Interviewer: What surface of the target does the binder cover?

Designer: It covers a stretch of β-strand, the helix beside it and nearby loops on a DUF4286 family protein from Sphingobacterium. All structures and binding outcomes here are computed predictions, not measurements.

Interviewer: The target sequence is MYLYNISILVESPVHDTFLHWLQSEWLPSIRHDVKFLKMLDTPHEGHTYCVQLVVNSENDIRIFRDDHLVALQQYIGTHYGEKVFLFDSTMEYLSGQ

The starting nanobody is QVQLQESGGGLVQAGGSLRVSCAASGRTLSSLIVAWFRQAPGKEREFLAAMFSKGITAYGDSVRGRFTISRDYAKNSVDLQLDGLRPEDTAVYYCAAVSGVLMSPDPDDYDYWGQGTQVTVSS

Computed backbone of the complex, before any changes:
């Protein structure tokens, strides 16, 4: 079982416009259960949000990327350039220690 | 249409340092996300660090605090300073690049690759 995380880093001047679009268009279009989180302790200027999903296989991550992440990347590239960027990570759930 | 070449690899004693460099021809690296990976024998490529334009960086957990990615605009290069080297750091070190907005730890997300430079750490 895996956690897929997408960190979305947004410069302050474009934050309100980008967040409005994200919450009104992109997030509602997602056909998976996702968590939307704000990162509270960042060392960087700007705002960081996370979109997270739990999946049973790494292939489910590839499907999510093709279905949803590509669209987010294209929208950011077209409208925001270097003012919004993404970092992703994949984590595996470990049994109790 | 970008060609990457790594340099600066070699043999070093444990605890030592090396600087590996990724030079580009064809276009400037400042328009690309640039990442460093390494591959030890029999292992998959491991993400080390990436740099977005404007100097935003990400690091892999295994190398956080020991390796530093930096950009040299005059040489059109992206460098990785390798400090506190250990025998388990022995690998071929690869430079990779991609256009876009996603810094990814997945090697499959990068379009351009260098040939690699060998780093060997003796005990």

Numbering runs sequentially along each chain, with no antibody scheme. How do the two meet?

Designer: The binder's CDR3 lies along the target strand, where its Val101 and Met103 make backbone hydrogen bonds with target Leu86 and Asp88. CDR2 covers target Glu82, Phe85 and Phe87.

Interviewer: Take the binder replacements S53R and M103L together. Ser53 hydrogen-bonds to target Glu82, while Met103 rests against target Phe85 and Phe87. What happens?

Designer: The variant is predicted to bind worse, and the starting design stays. No reliable binding position emerges. Arginine may be too bulky, or leucine's branching may fit poorly beside the rings, but the effects can't be separated.

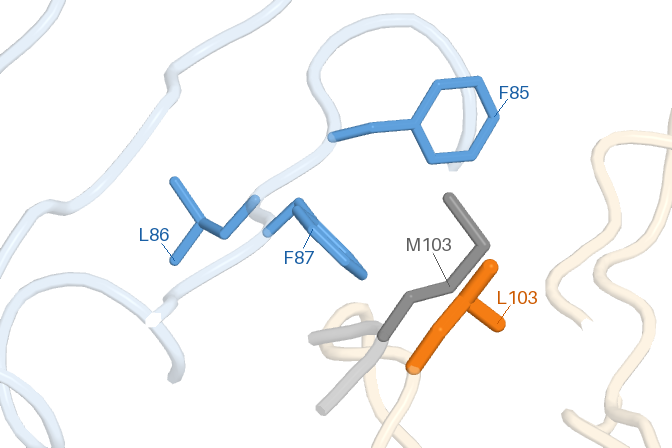
M103L beside target Phe85, Leu86 and Phe87, with the old side chain gray, the new one orange and target residues blue. Throughout, dashed lines are the polar contacts of just the one model drawn; the text goes by what most predictions agree on, which may be fewer bonds.

Interviewer: What about L102V? This CDR3 leucine touches target Gln73, Leu86, Phe87 and Asp88.

Designer: Predicted affinity decreases sharply, so leucine stays. The binder's placement becomes uncertain. Valine is shorter and branches closer to the backbone, so it probably can't fill the same space between helix and strand.

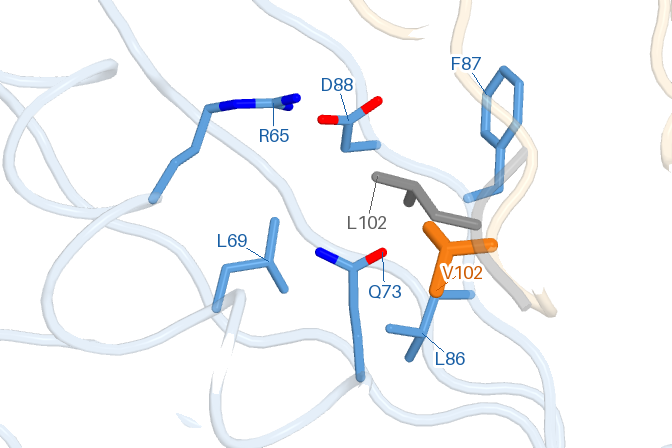
L102V laid onto the earlier design's pose, near target Gln73, Leu86, Phe87 and Asp88.

Interviewer: Now S53T with D106N. Ser53 has its hydrogen bond to target Glu82, and Asp106 in CDR3 has no consistent target contact.

Designer: This variant is predicted to bind better and becomes the best design so far. Thr53 only grazes Glu82, and Asn106 makes no lasting contact, so the contacts don't explain the gain or assign it to either replacement.

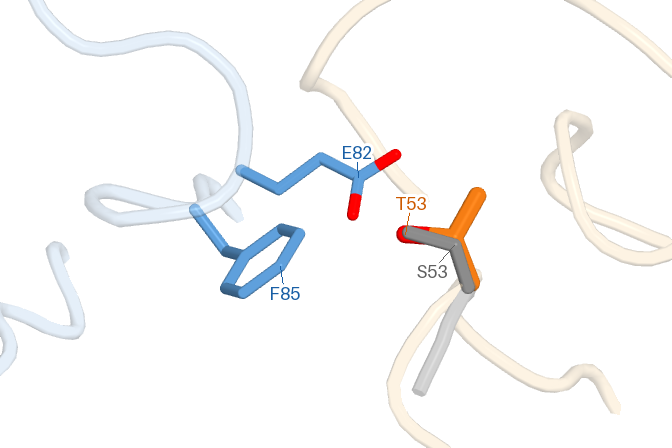
S53T near target Glu82 and Phe85.

Interviewer: And F52N with P105D? Phe52 in CDR2 lies against target Phe85, and Pro105 in CDR3 just brushes target Asp88.

Designer: Predicted affinity increases, and both are carried forward. Asn52 still meets Phe85. Asp105 packs against target Ser89 despite sitting near the like-charged Asp88, while binder Val101 loses contact with target Gln73. Removing proline frees a backbone NH, which could help along a strand, though this pair doesn't isolate that effect.

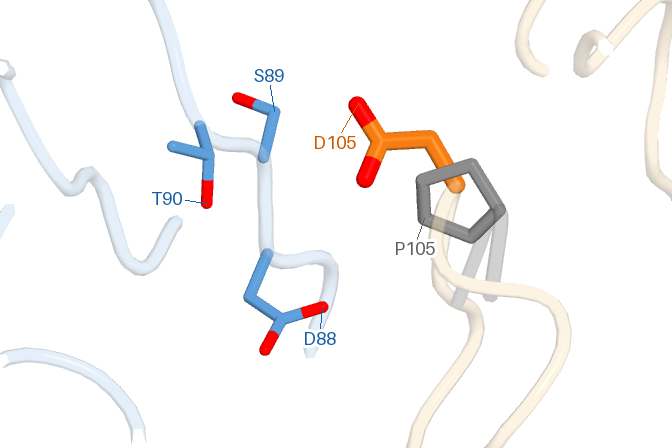
P105D alongside target Asp88, Ser89 and Thr90.

Interviewer: Consider V101I. The valine touches target Ile76, Phe85 and Leu86, and its backbone bonds to Leu86.

Designer: With isoleucine the binder is predicted to bind more tightly, making this the best design so far. The partners and backbone bond are unchanged. The extra carbon may fill this hydrophobic patch more fully while keeping the β-branched shape that suits a strand.

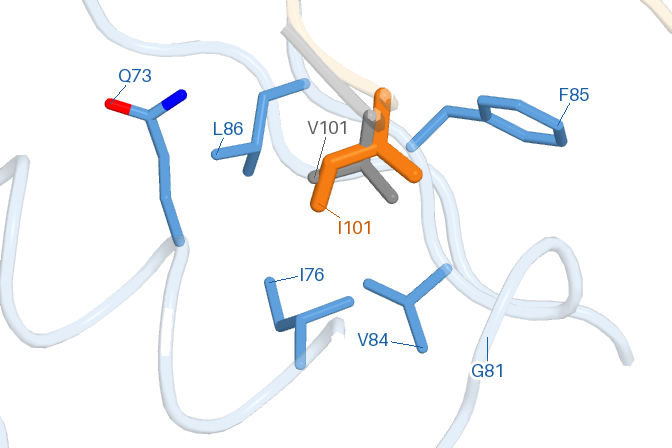
V101I among target Gln73, Ile76, Phe85 and Leu86.

Interviewer: What does L102D do? Leu102 still lies against target Gln73, Leu86, Phe87 and Asp88.

Designer: Predicted affinity is lower, and leucine remains. Asp102 hydrogen-bonds to Gln73 and the Leu86 backbone and touches Leu86, but no longer packs against Phe87 or Asp88. CDR2 shifts too, with Thr53 losing a hydrogen bond it had formed to target Glu82. The new polar bonds probably don't repay the lost packing and the cost of partly burying a charge.

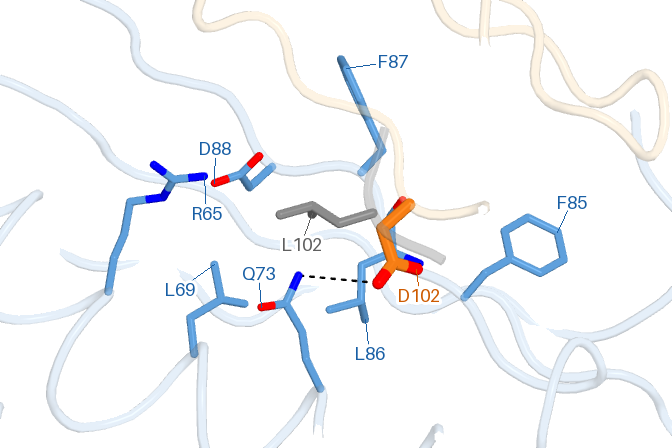
L102D near target Gln73, Leu86, Phe87 and Asp88.

Interviewer: In CDR2, Lys54 forms a salt bridge with target Glu11 and leans on target Phe85. How does K54I fare?

Designer: It is predicted to bind more weakly and is dropped. Ile54 keeps the Phe85 contact but has no charge to offer Glu11, which suggests that packing alone is not enough here.

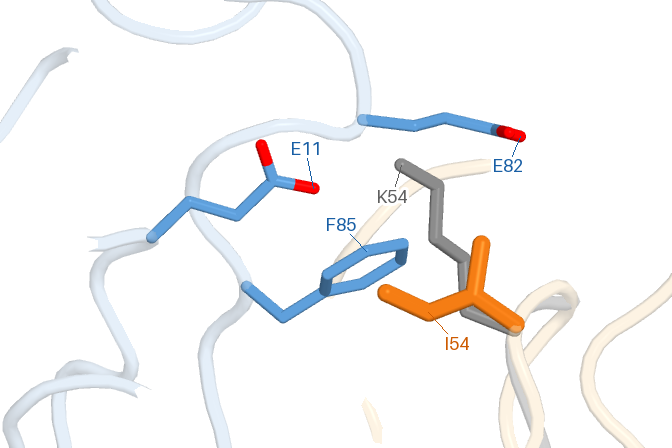
K54I with target Glu11, Glu82 and Phe85.

Interviewer: Next is A58S with S104T. Ala58 in CDR2 touches target Phe87, and Ser104 in CDR3 hydrogen-bonds to target Asp88.

Designer: The pair is predicted to bind much worse, so neither stays. Ser58 and Thr104 keep those same contacts, and binder Asp109 is no longer close to Asp88. None of this explains so large a drop, and either replacement could be responsible.

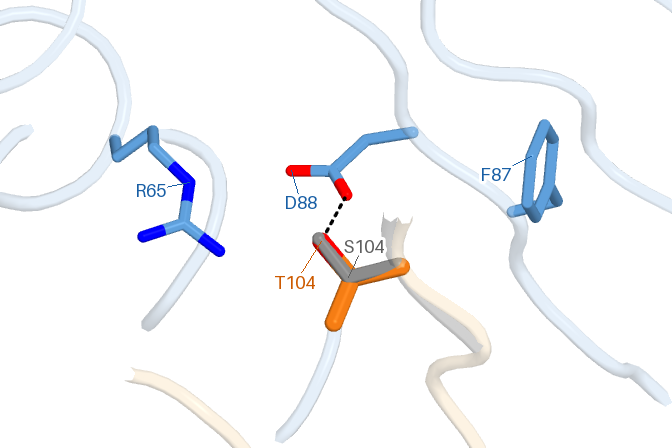
S104T near target Arg65, Phe87 and Asp88.

Interviewer: What about K54D, replacing the lysine that meets target Glu11 and Phe85?

Designer: Predicted affinity decreases, and lysine is retained. Asp54 still touches Phe85, but puts a negative charge near target Glu11 and Glu82. As with isoleucine, the missing salt bridge is the likely cost, perhaps with some repulsion here.

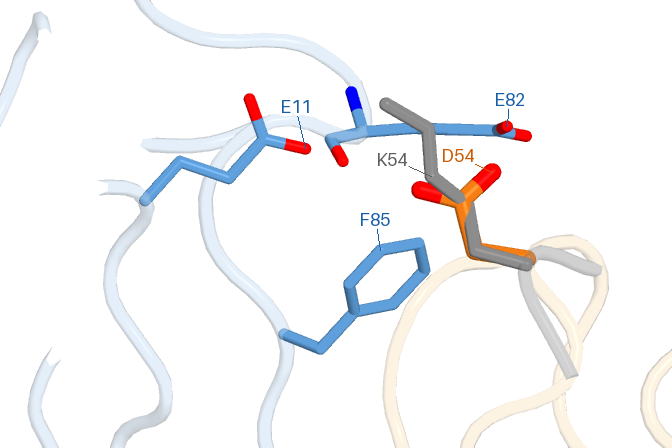
K54D beside target Glu11, Glu82 and Phe85.

Interviewer: Then K54H with I56A. Lys54 has those same partners, and Ile56, also in CDR2, contacts target Leu9 and His44.

Designer: This variant is predicted to bind worse and is set aside. His54 rests on target Glu82 and Phe85 without the Glu11 salt bridge, and Ala56 scarcely reaches Leu9. Either loss could matter, though the first agrees with the other replacements at 54.

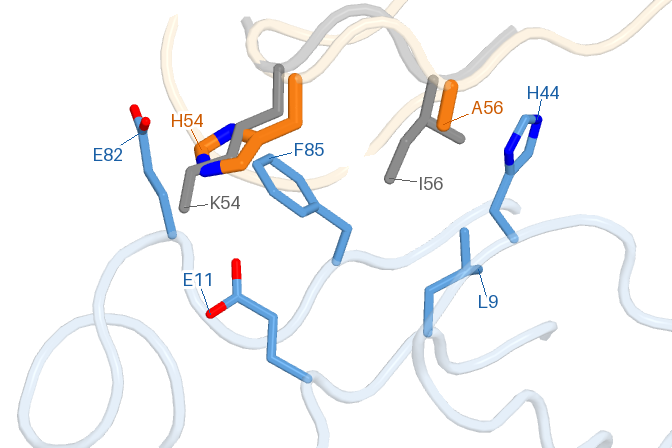
K54H and I56A with target Leu9, Glu11, His44, Glu82 and Phe85.

Interviewer: Asp109 in CDR3 makes a salt bridge with target Arg65 and sits near target Asp88. What comes of D109S?

Designer: Predicted affinity is higher, and this becomes the best design so far. Ser109 hydrogen-bonds to Arg65. A neutral hydroxyl keeps that partner while presumably relieving repulsion from Asp88, so a salt bridge has to be judged together with the charges around it.

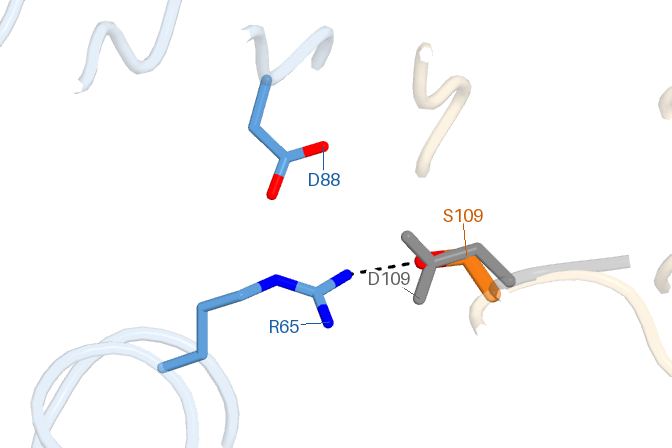
D109S with target Arg65 and Asp88.

Interviewer: How about N52G with S104P? Asn52 touches target Phe85, and Ser104 bonds to target Asp88.

Designer: The variant is predicted to bind far more weakly and is not kept. It has no dependable placement on the target. Glycine removes the side chain that met Phe85, while proline removes a hydroxyl and constrains the CDR3 backbone. Either might unsettle the interface.

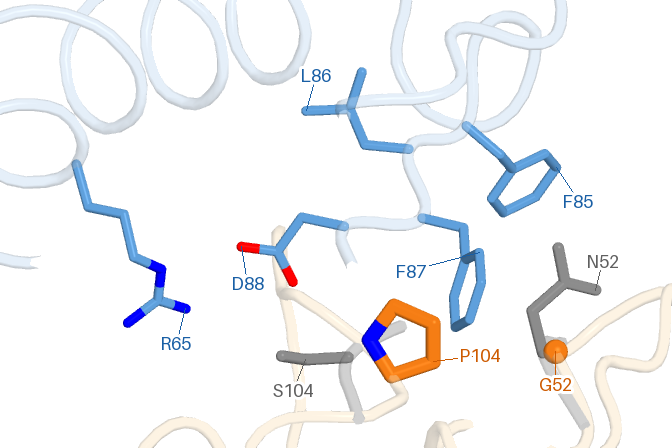
S104P and N52G laid onto the earlier design's pose, near target Phe85, Phe87 and Asp88.

Interviewer: D105P restores the starting residue. Asp105 now has a backbone hydrogen bond with target Asp88, whose charge is nearby. It also touches target Ser89 and bonds to the backbone of target Thr90.

Designer: Predicted affinity decreases greatly, so aspartate stays. Pro105 makes only glancing contact with Asp88, and binder framework residue Phe47 loses its contact with target Phe87. Proline has neither a backbone NH nor a polar side chain, which probably explains the lost bonds. This suggests that P105D contributed to the earlier paired gain.

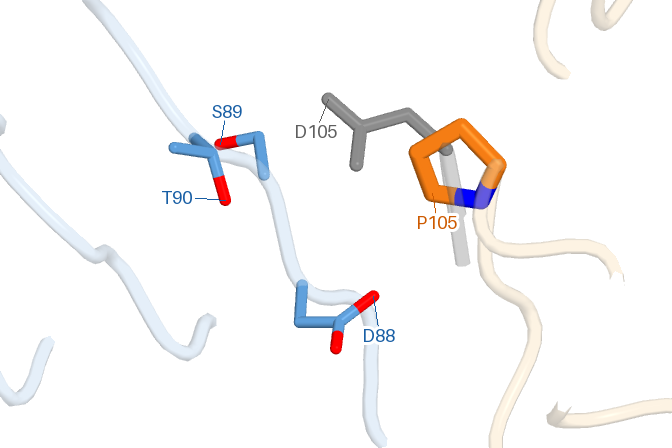
D105P beside target Asp88, Ser89 and Thr90.

Interviewer: And M103Y? Met103 touches target Phe87, and its backbone pairs with target Leu86 and Asp88.

Designer: Predicted affinity is about the same, and methionine is kept. Tyr103 preserves the backbone bonds and packs against Leu86 and Phe87. Its neighbours adjust: binder Leu102 trades Phe87 and Asp88 for target Leu69, and binder Ser104 bonds to the Asp88 backbone. There seems to be room for a ring, with gains and losses balancing.

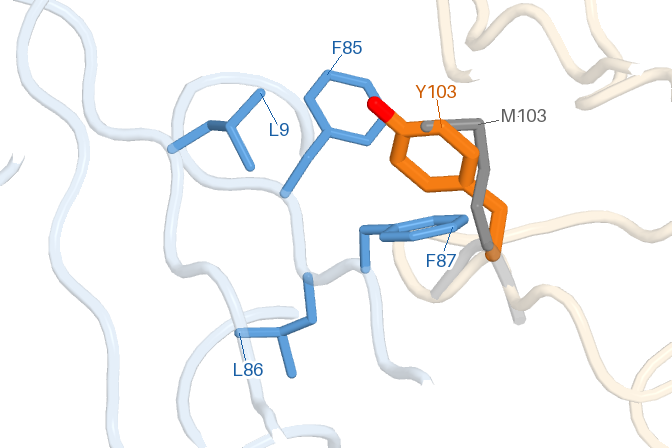
M103Y near target Leu9, Phe85, Leu86 and Phe87.

Interviewer: Take I56F with L102F. Ile56 meets target Leu9 and His44, and Leu102 meets target Gln73, Leu86, Phe87 and Asp88.

Designer: Predicted affinity is much lower, and both are discarded. Phe56 keeps the same partners, and the backbone of binder Thr57 gains a bond to His44. Phe102 reaches target Leu69 but loses Phe87. A poor fit at 102 would agree with the valine and aspartate results, but Phe56 may share the blame.

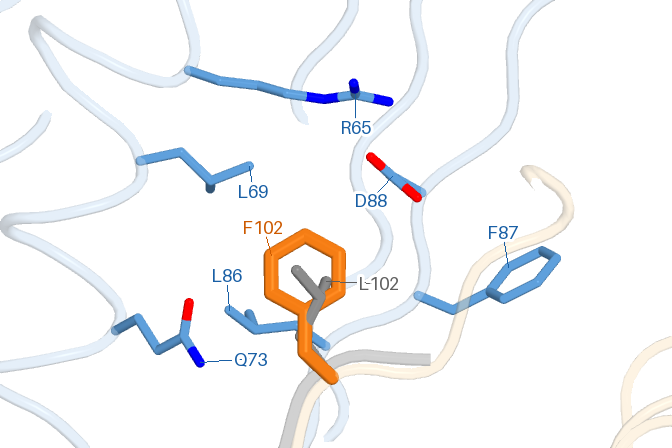
L102F among target Leu69, Gln73, Leu86, Phe87 and Asp88.

Interviewer: What does T53Y do, where the threonine hydrogen-bonds to target Glu82?

Designer: It is predicted to bind worse, so threonine remains. Tyr53 lies against Glu82 and target Phe85 without the hydrogen bond. Binder Ile56 gains contact with Phe85, while binder Ile101 loses contact with Glu82. A small hydroxyl-bearing residue probably fits here better than a large one, consistent with the earlier arginine variant.

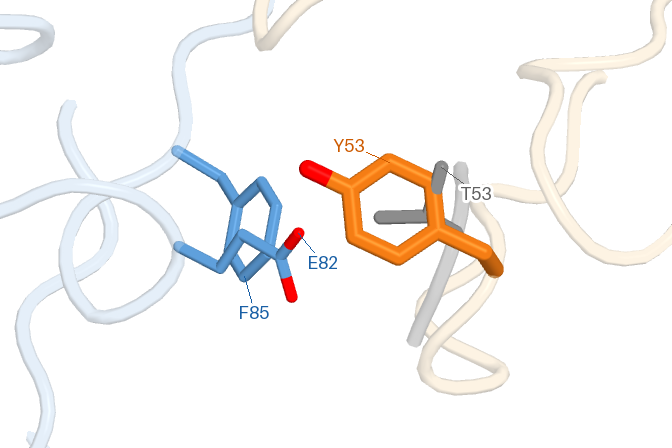
T53Y with target Glu82 and Phe85.

Interviewer: And I56Q, replacing the isoleucine against target Leu9 and His44?

Designer: Predicted affinity is essentially unchanged, and isoleucine stays. Gln56 touches the same residues, so this position apparently doesn't need a purely hydrophobic side chain.

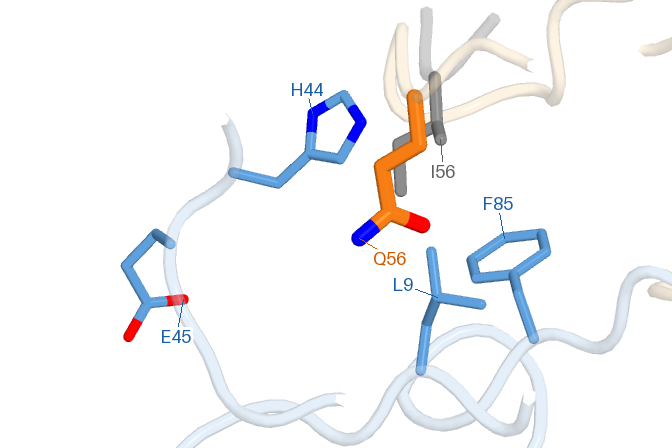
I56Q near target Leu9, His44, Glu45 and Phe85.

Interviewer: Which design is best overall?

Designer: The one carrying F52N, S53T, V101I, P105D, D106N and D109S. It is predicted to bind far better than the start, and its interface is modelled with confidence.

Its sequence is QVQLQESGGGLVQAGGSLRVSCAASGRTLSSLIVAWFRQAPGKEREFLAAMNTKGITAYGDSVRGRFTISRDYAKNSVDLQLDGLRPEDTAVYYCAAVSGILMSDNPDSYDYWGQGTQVTVSS

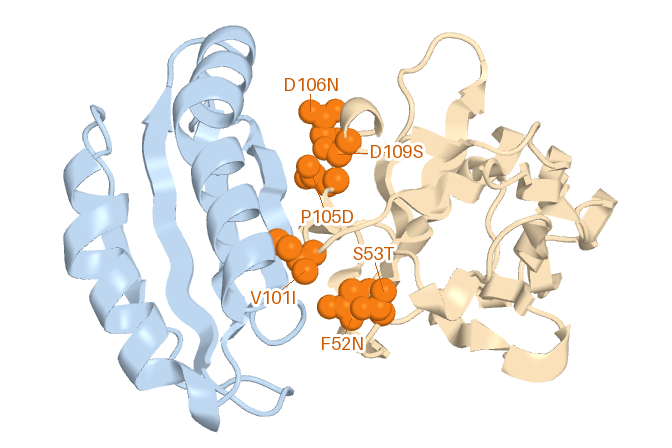
The final complex, with the target pale blue, the binder pale orange and side chains that differ from the start as orange spheres.

Interviewer: What does this target want from a binder?

Designer: The predictions favor a CDR3 that pairs with the target strand through the backbones of binder positions 101, 103 and 105. They favor isoleucine at 101 against target Ile76, Phe85 and Leu86, leucine at 102 between helix and strand, and methionine or tyrosine at 103 over target Phe87. Serine at 104 bonds to target Asp88, aspartate at 105 reaches target Ser89 and Thr90, and neutral serine at 109 suits target Arg65.

In CDR2, they favor a small hydroxyl-bearing residue at 53 for target Glu82 and lysine at 54 for target Glu11, while 56 accepts isoleucine or glutamine.

They weigh against proline at 105, valine or aspartate at 102, tyrosine at 53, losing the positive charge at 54 and keeping the negative charge at 109. Replacements at 52, 58, 104 and 106 appear only in pairs, so the preferences there remain uncertain.